The target is subunit IIA of a PTS sugar transporter from a candidate division KSB1 bacterium. Its binding site spans helices, strands and loops, with nonpolar patches bordered by charged side chains.

Target sequence: MRLSEYLSESLILLDLNTESKTEAFRAMVSTLAHENMISEPHTFLKEVIAREEIEPTCVGHGIALPHARTQCVDRPVIIIARTKRGIPFTPIPKDRVHLIFMMGTPADAPNLYLQLLSQLCRLLHNGAFREQLLTATTSQEVLQLLSQEPECANMSLAAA

The starting design is an 87-residue minibinder: MSKKEYKKDFLELLKYYQKNHKKFEKELEDDEEVKEFKKTRDKFEEELEDDDDDESEEELDQKMAQIMYNIDELVIKKFKKKKKKKQ

A model of the two together, with the target as the first chain:
Amino acid sequence: MRLSEYLSESLILLDLNTESKTEAFRAMVSTLAHENMISEPHTFLKEVIAREEIEPTCVGHGIALPHARTQCVDRPVIIIARTKRGIPFTPIPKDRVHLIFMMGTPADAPNLYLQLLSQLCRLLHNGAFREQLLTATTSQEVLQLLSQEPECANMSLAAA
Amino acid sequence: MSKKEYKKDFLELLKYYQKNHKKFEKELEDDEEVKEFKKTRDKFEEELEDDDDDESEEELDQKMAQIMYNIDELVIKKFKKKKKKKQ
């Protein structure tokens, strides 16, 4: 399974300028709705916010994984947002999030979230790969990075 | 990235998760499922600290993802259970 199989250029928001995580979630869910990826956007947004309010979904390295298991999707959906300013997800001042991977998975297929997490851990704990995501200039560049082996992507950027 | 640097990155991530869930784990310290999760996480932490470990990066990714998945499941499950008991 590859994350890029669930993404398109329109689901990669490189310059999110919202100031709070709730505003970021609204923008990301609005994009999913516009792209017809979810059946009930308001319900999905409430589910993601409710999950986030139990415990923040930040995973370190400026990355957060807001998500919900939901009846609003028949297949996994992913939307990526990047913000240069960073958004606070916790009360800890230095713990700002710059990359948000929002995920919705079918409520009746719990293993799909684990499979997405496995791929995400492989890619996002690679420091060179994270830097490539943070410095990418187009959504197509991000999509290409997500469709490649991390070693191949690292070699290409190191040679530049 | 060397395997040693990769393991160090996972140790930092595990400590981050532990810090973020400290209150949850304290409030539920007698819960059997929470105890079992803590044992699994502590064993993985020991494996990351062990230089003689020959696990591949793929195996480490899968174990870390499993830990992230399991704590997410427990947080949701126990929050719903706690909400029902507090009437």

Binder helix 1 runs past the target's C58 and V59 loop and reaches H125. Binder helix 3 covers the target's L114, L117 and C121, as well as its polar cluster of R51, H67 and R69. All structures and binding changes here are computed, and none has been checked by measurement. Each variant is built on the best design so far, called the template.

## Variant 1: V75I

Binder V75, in helix 3, rests against target I54 and E55. V75I has no appreciable effect on predicted binding. Isoleucine keeps both neighbours and also reaches target R51, but that contact seems to add little. The template keeps valine.

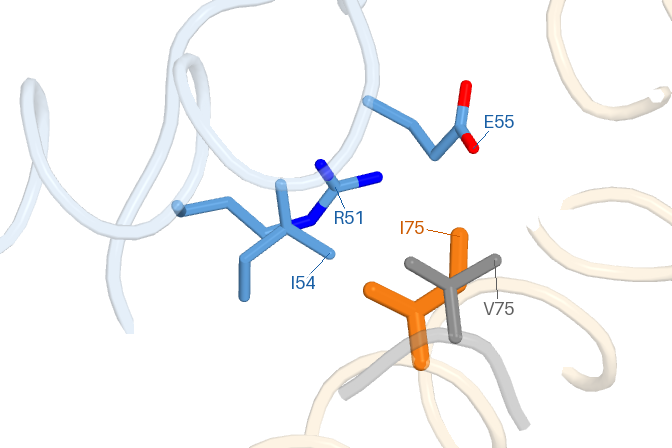
V75I beside target R51, I54 and E55, with the old side chain gray, the new one orange and target residues blue. The close-ups each come from a single predicted structure, whose polar contacts are dashed; some don't hold up in repeat predictions, and the text doesn't count them.

## Variant 2: F79Y

One turn further along, binder F79 leans on target I54. When F79Y is applied, binding should persist essentially unchanged. Tyrosine meets the same residue, suggesting that the ring makes the contact and the hydroxyl is spare. The edit is not kept.

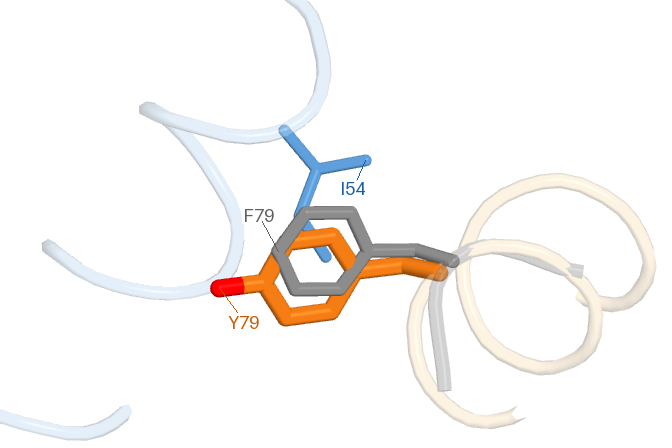
F79Y beside target I54.

## Variant 3: Y69L and D72G

In helix 3, binder Y69 lies against target R69, Y113 and L114, while binder D72 forms a salt bridge with target R51 and a hydrogen bond to H67. According to the prediction, Y69L with D72G makes the binder far worse at holding the target. The variant cannot be placed reliably and is discarded. Losing the ring, losing the charge or loosening the helix with glycine could each contribute.

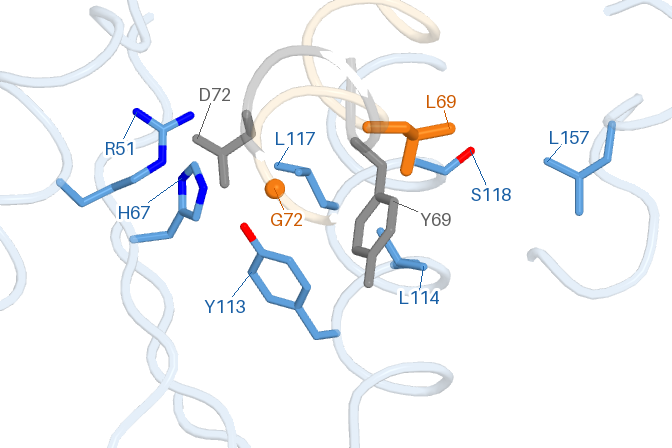
Y69L and D72G among target R51, H67, Y113, L114 and L117.

## Variant 4: F24D

Binder F24, in helix 1, only grazes target E55. For the F24D variant, the predicted strength of binding shrinks sharply. Its bound arrangement is uncertain, and so slight a contact hardly explains the loss. The ring may support the binder's own fold, or aspartate may repel E55. Phenylalanine stays.

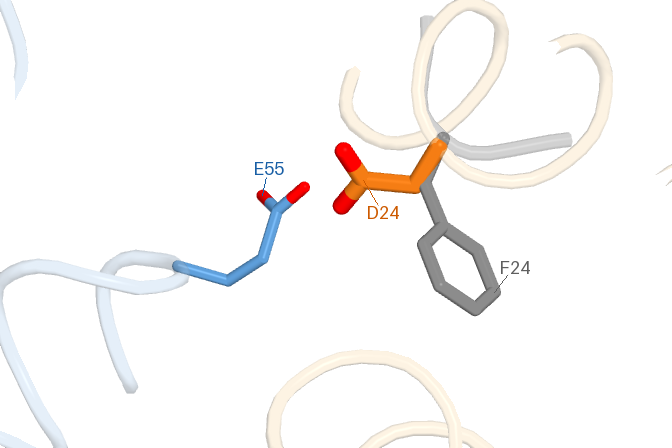
F24D near target E55, with the variant laid onto the template's pose.

## Variant 5: Y69P

This edit replaces only the binder tyrosine that meets target R69, Y113 and L114. Y69P greatly weakens predicted binding. No dependable complex emerges, and the edit is dropped. Proline removes the aromatic surface and lacks the backbone NH that a helix needs, so it may also distort helix 3.

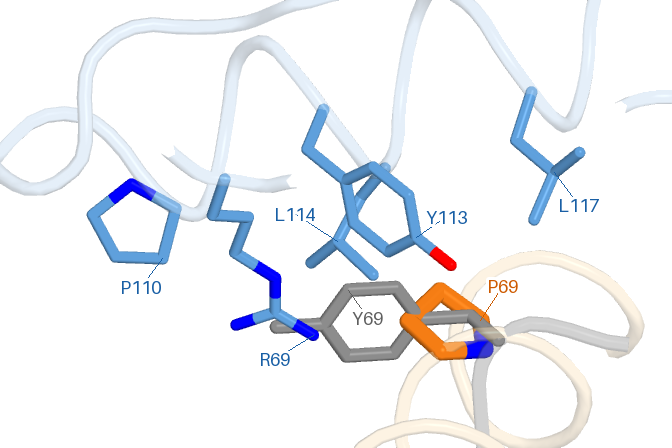
Y69P among target R69, P110, Y113, L114 and L117.

## Variant 6: Y6T

Binder Y6, early in helix 1, brushes target H125. When Y6T is applied, the hold on the target should weaken greatly. The binder's position becomes unclear, which that light contact does not explain. Threonine is smaller and less suited to helices, so the damage may lie within the binder. Tyrosine stays.

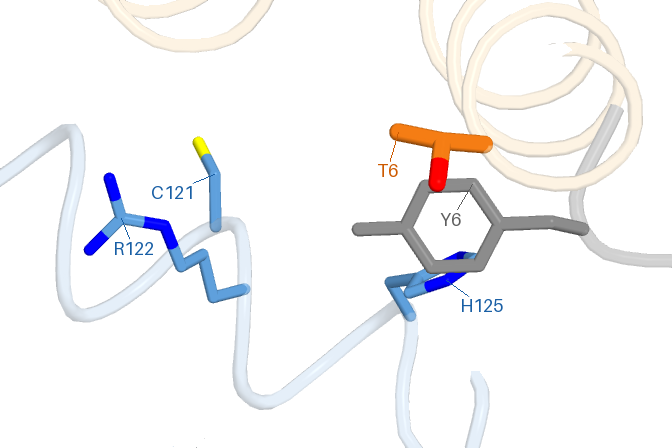
Y6T near target C121, R122 and H125.

## Variant 7: D61W

Binder D61, in helix 3, sits against target C121 and R122. According to the prediction, D61W makes the binder worse at holding the target. Tryptophan keeps both contacts and adds target H125, but binder M64 loses touch with C121. The bulky ring may displace its neighbour, and it gives up a negative charge beside an arginine. The template is unchanged.

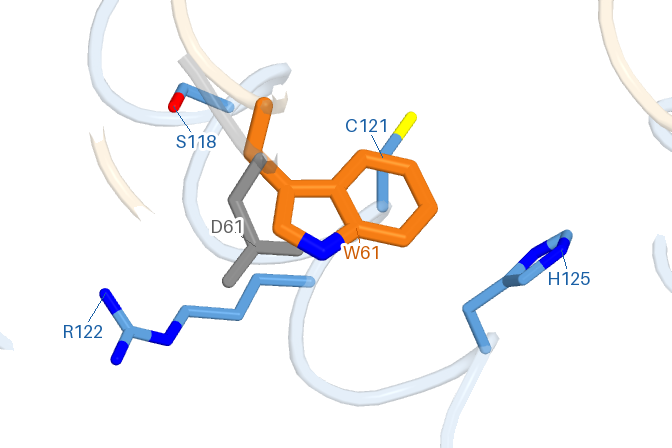
D61W beside target S118, C121, R122 and H125.

## Variant 8: Y16A

Binder Y16, in helix 1, covers target loop residues C58, V59, G60 and D95, and hydrogen-bonds to D95. For the Y16A variant, the computed strength of binding grows.

Alanine only skims V59 and G60, but contacts appear elsewhere: binder F10, N20 and Y69 reach target C121, C58 and P110, respectively, while binder D61 leaves C121. Removing the large ring may let the whole binder settle more comfortably, outweighing the lost hydrogen bond. This variant becomes the template.

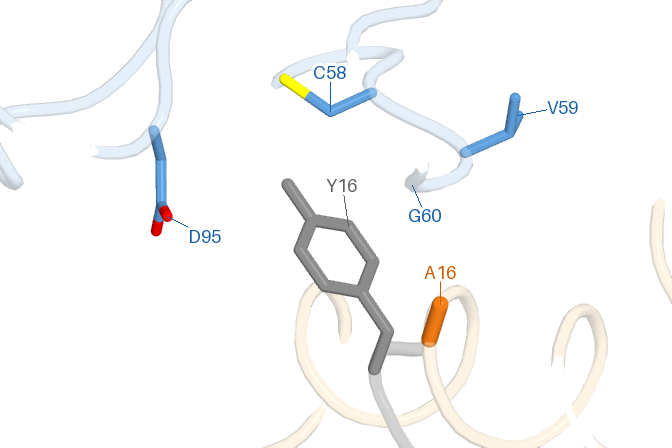
Y16A beside target C58, V59, G60 and D95.

## Variant 9: N20I and Q66F

Binder N20, in helix 1, now touches target C58 and hydrogen-bonds to its backbone, while binder Q66, in helix 3, meets target L114. Together, N20I and Q66F greatly weaken predicted binding. There is no trustworthy bound structure to inspect. Isoleucine's side chain cannot make the hydrogen bond, and phenylalanine may crowd L114, but the effects cannot be separated. Neither edit is kept.

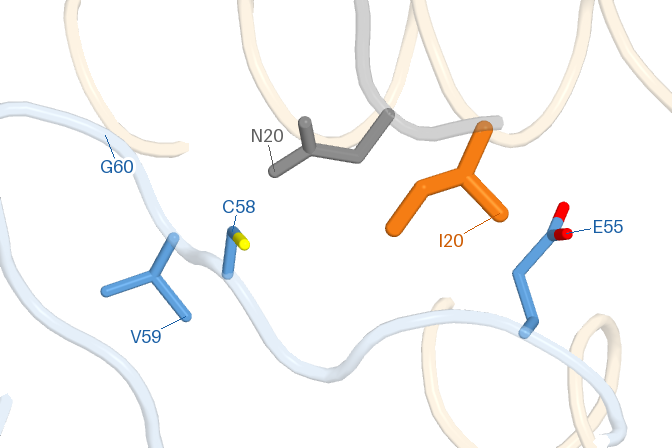
N20I near target E55, C58, V59 and G60, with the variant laid onto the template's pose.

## Variant 10: N20H

Here binder N20, with its hydrogen bond to target C58, changes alone. When N20H is applied, contact with the target should strengthen. Histidine lies against C58 without that bond, so the bond appears dispensable. A flat, polar ring may simply fit this loop better. N20H joins the template.

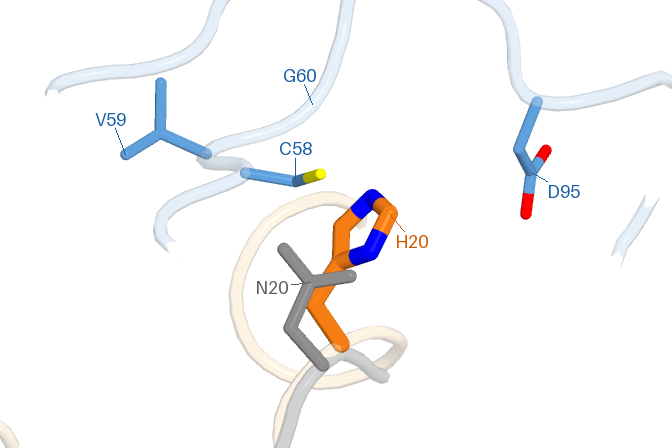
N20H beside target C58, V59, G60 and D95.

## Variant 11: V75D

Binder V75 still contacts target I54 and E55. According to the prediction, V75D makes the binder neither clearly better nor worse at holding the target. Aspartate loses I54 and brings a like charge close to E55. Meanwhile, binder K23 gains a salt bridge to E55, and binder H21 and Y69 gain hydrogen bonds to the target's C58 backbone and R69, respectively. Gains and costs plausibly cancel, and valine stays.

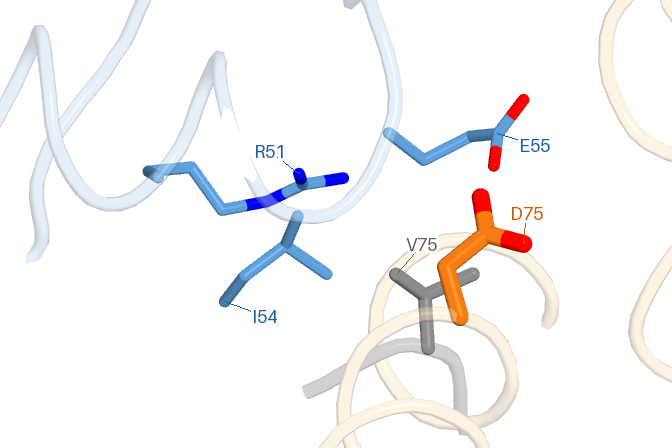
V75D beside target R51, I54 and E55.

## Variant 12: Y6L and F24I

In the current template, binder Y6 rests on target H125, and binder F24 lightly touches target E55. For the variant carrying Y6L and F24I, the expected strength of binding shrinks. Leucine scarcely reaches H125, while isoleucine sits more closely against E55. Binder E57 gains a hydrogen bond to H125, and binder F10 loses target C121. One or both aromatic rings may help position helix 1, and the template retains both.

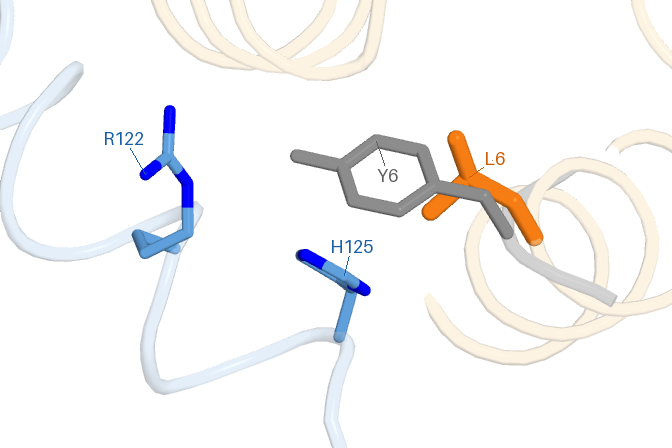
Y6L near target R122 and H125.

## Variant 13: F10M and Y17F

In helix 1, binder F10 contacts target C121 and H125, and binder Y17 contacts target V59. F10M with Y17F improves predicted binding. Methionine keeps only H125, phenylalanine stays on V59, and binder Y69 gains a hydrogen bond to target R69. A flexible methionine may fit more easily, and a ring without a hydroxyl may suit the nonpolar valine, but neither edit can be credited alone. Both enter the template.

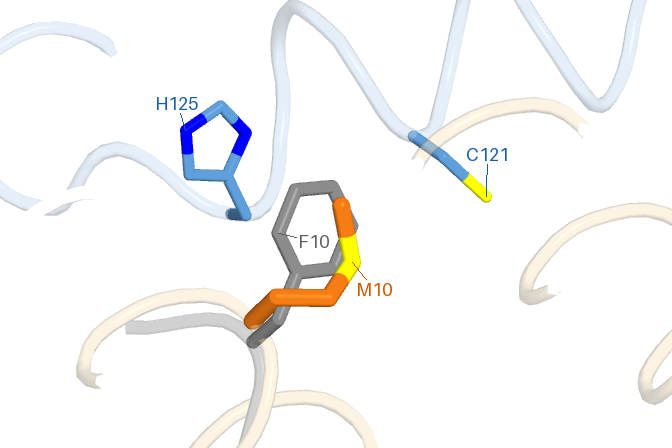
F10M beside target C121 and H125.

## Variant 14: H20I and F79Y

Binder H20 lies against target C58, and binder F79 against target I54. When H20I and F79Y are applied, binding should weaken. Both new residues keep the same partners, so the contacts offer no explanation. Because F79Y alone is about neutral on an earlier template, H20I is the likelier cause, perhaps because a branched, nonpolar side chain suits the loop poorly. Both edits are dropped.

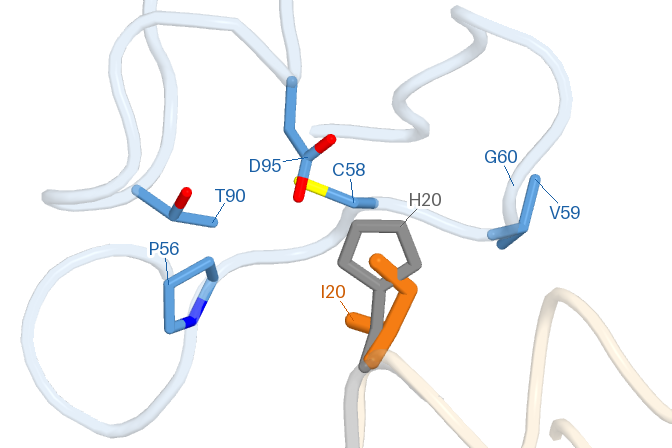
H20I near target C58, V59, G60 and D95.

## Variant 15: V75I

This edit recurs on the updated template, where binder V75 touches target I54 and E55. According to the prediction, V75I leaves the binder about equally able to hold the target. Isoleucine meets the same residues, again suggesting a tolerant position. The edit is not kept.

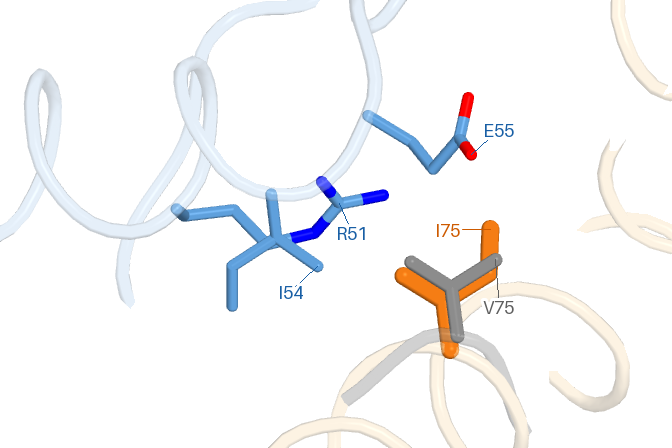
V75I beside target R51, I54 and E55.

## What this target wants from a binder

The best design is variant 13, which carries F10M, Y16A, Y17F and N20H, all in helix 1. It is predicted to bind far better than the starting design, and its interface is modelled with confidence.

Final sequence: MSKKEYKKDMLELLKAFQKHHKKFEKELEDDEEVKEFKKTRDKFEEELEDDDDDESEEELDQKMAQIMYNIDELVIKKFKKKKKKKQ

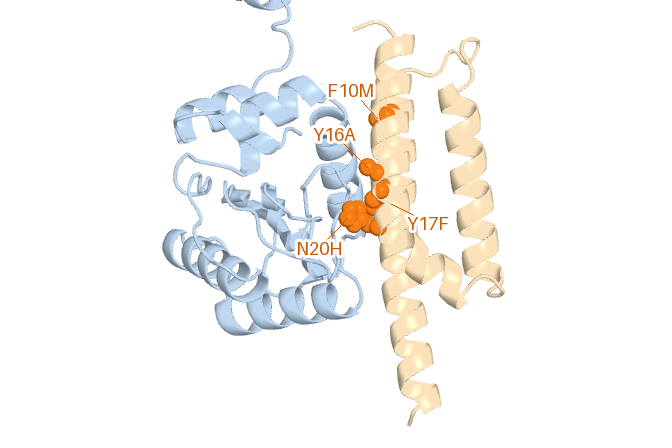
The final complex, with the target pale blue, the binder pale orange and the side chains changed by F10M, Y16A, Y17F and N20H as orange spheres.

On helix 3, the predictions favor keeping a nonpolar face bordered by acids. Binder M64, A65 and M68 together cover target V59, L117 and C121, and the aromatic binder Y69 lies among target R69, P110, Y113 and L114. The acids pair with target arginines: D61 with R122, D72 with R51 and R69, and E73 with R69. Several of these roles rest on the modelled structure alone. Binder positions 75 and 79 tolerate the single edits tried.

On helix 1, the predictions favor a small residue at 16 and histidine at 20, facing the target's C58 loop. They also favor methionine at 10 together with phenylalanine at 17, against target H125 and V59, and keeping the binder's aromatic Y6 and F24 despite their modest contacts.

The predictions disfavor tryptophan at binder position 61, proline at 69, and removing Y69 and D72 together. Isoleucine at 20 is also suspect, although it appears only alongside other edits. A larger side chain with more contacts need not improve predicted binding, so each edit is best judged by the fit of the whole interface.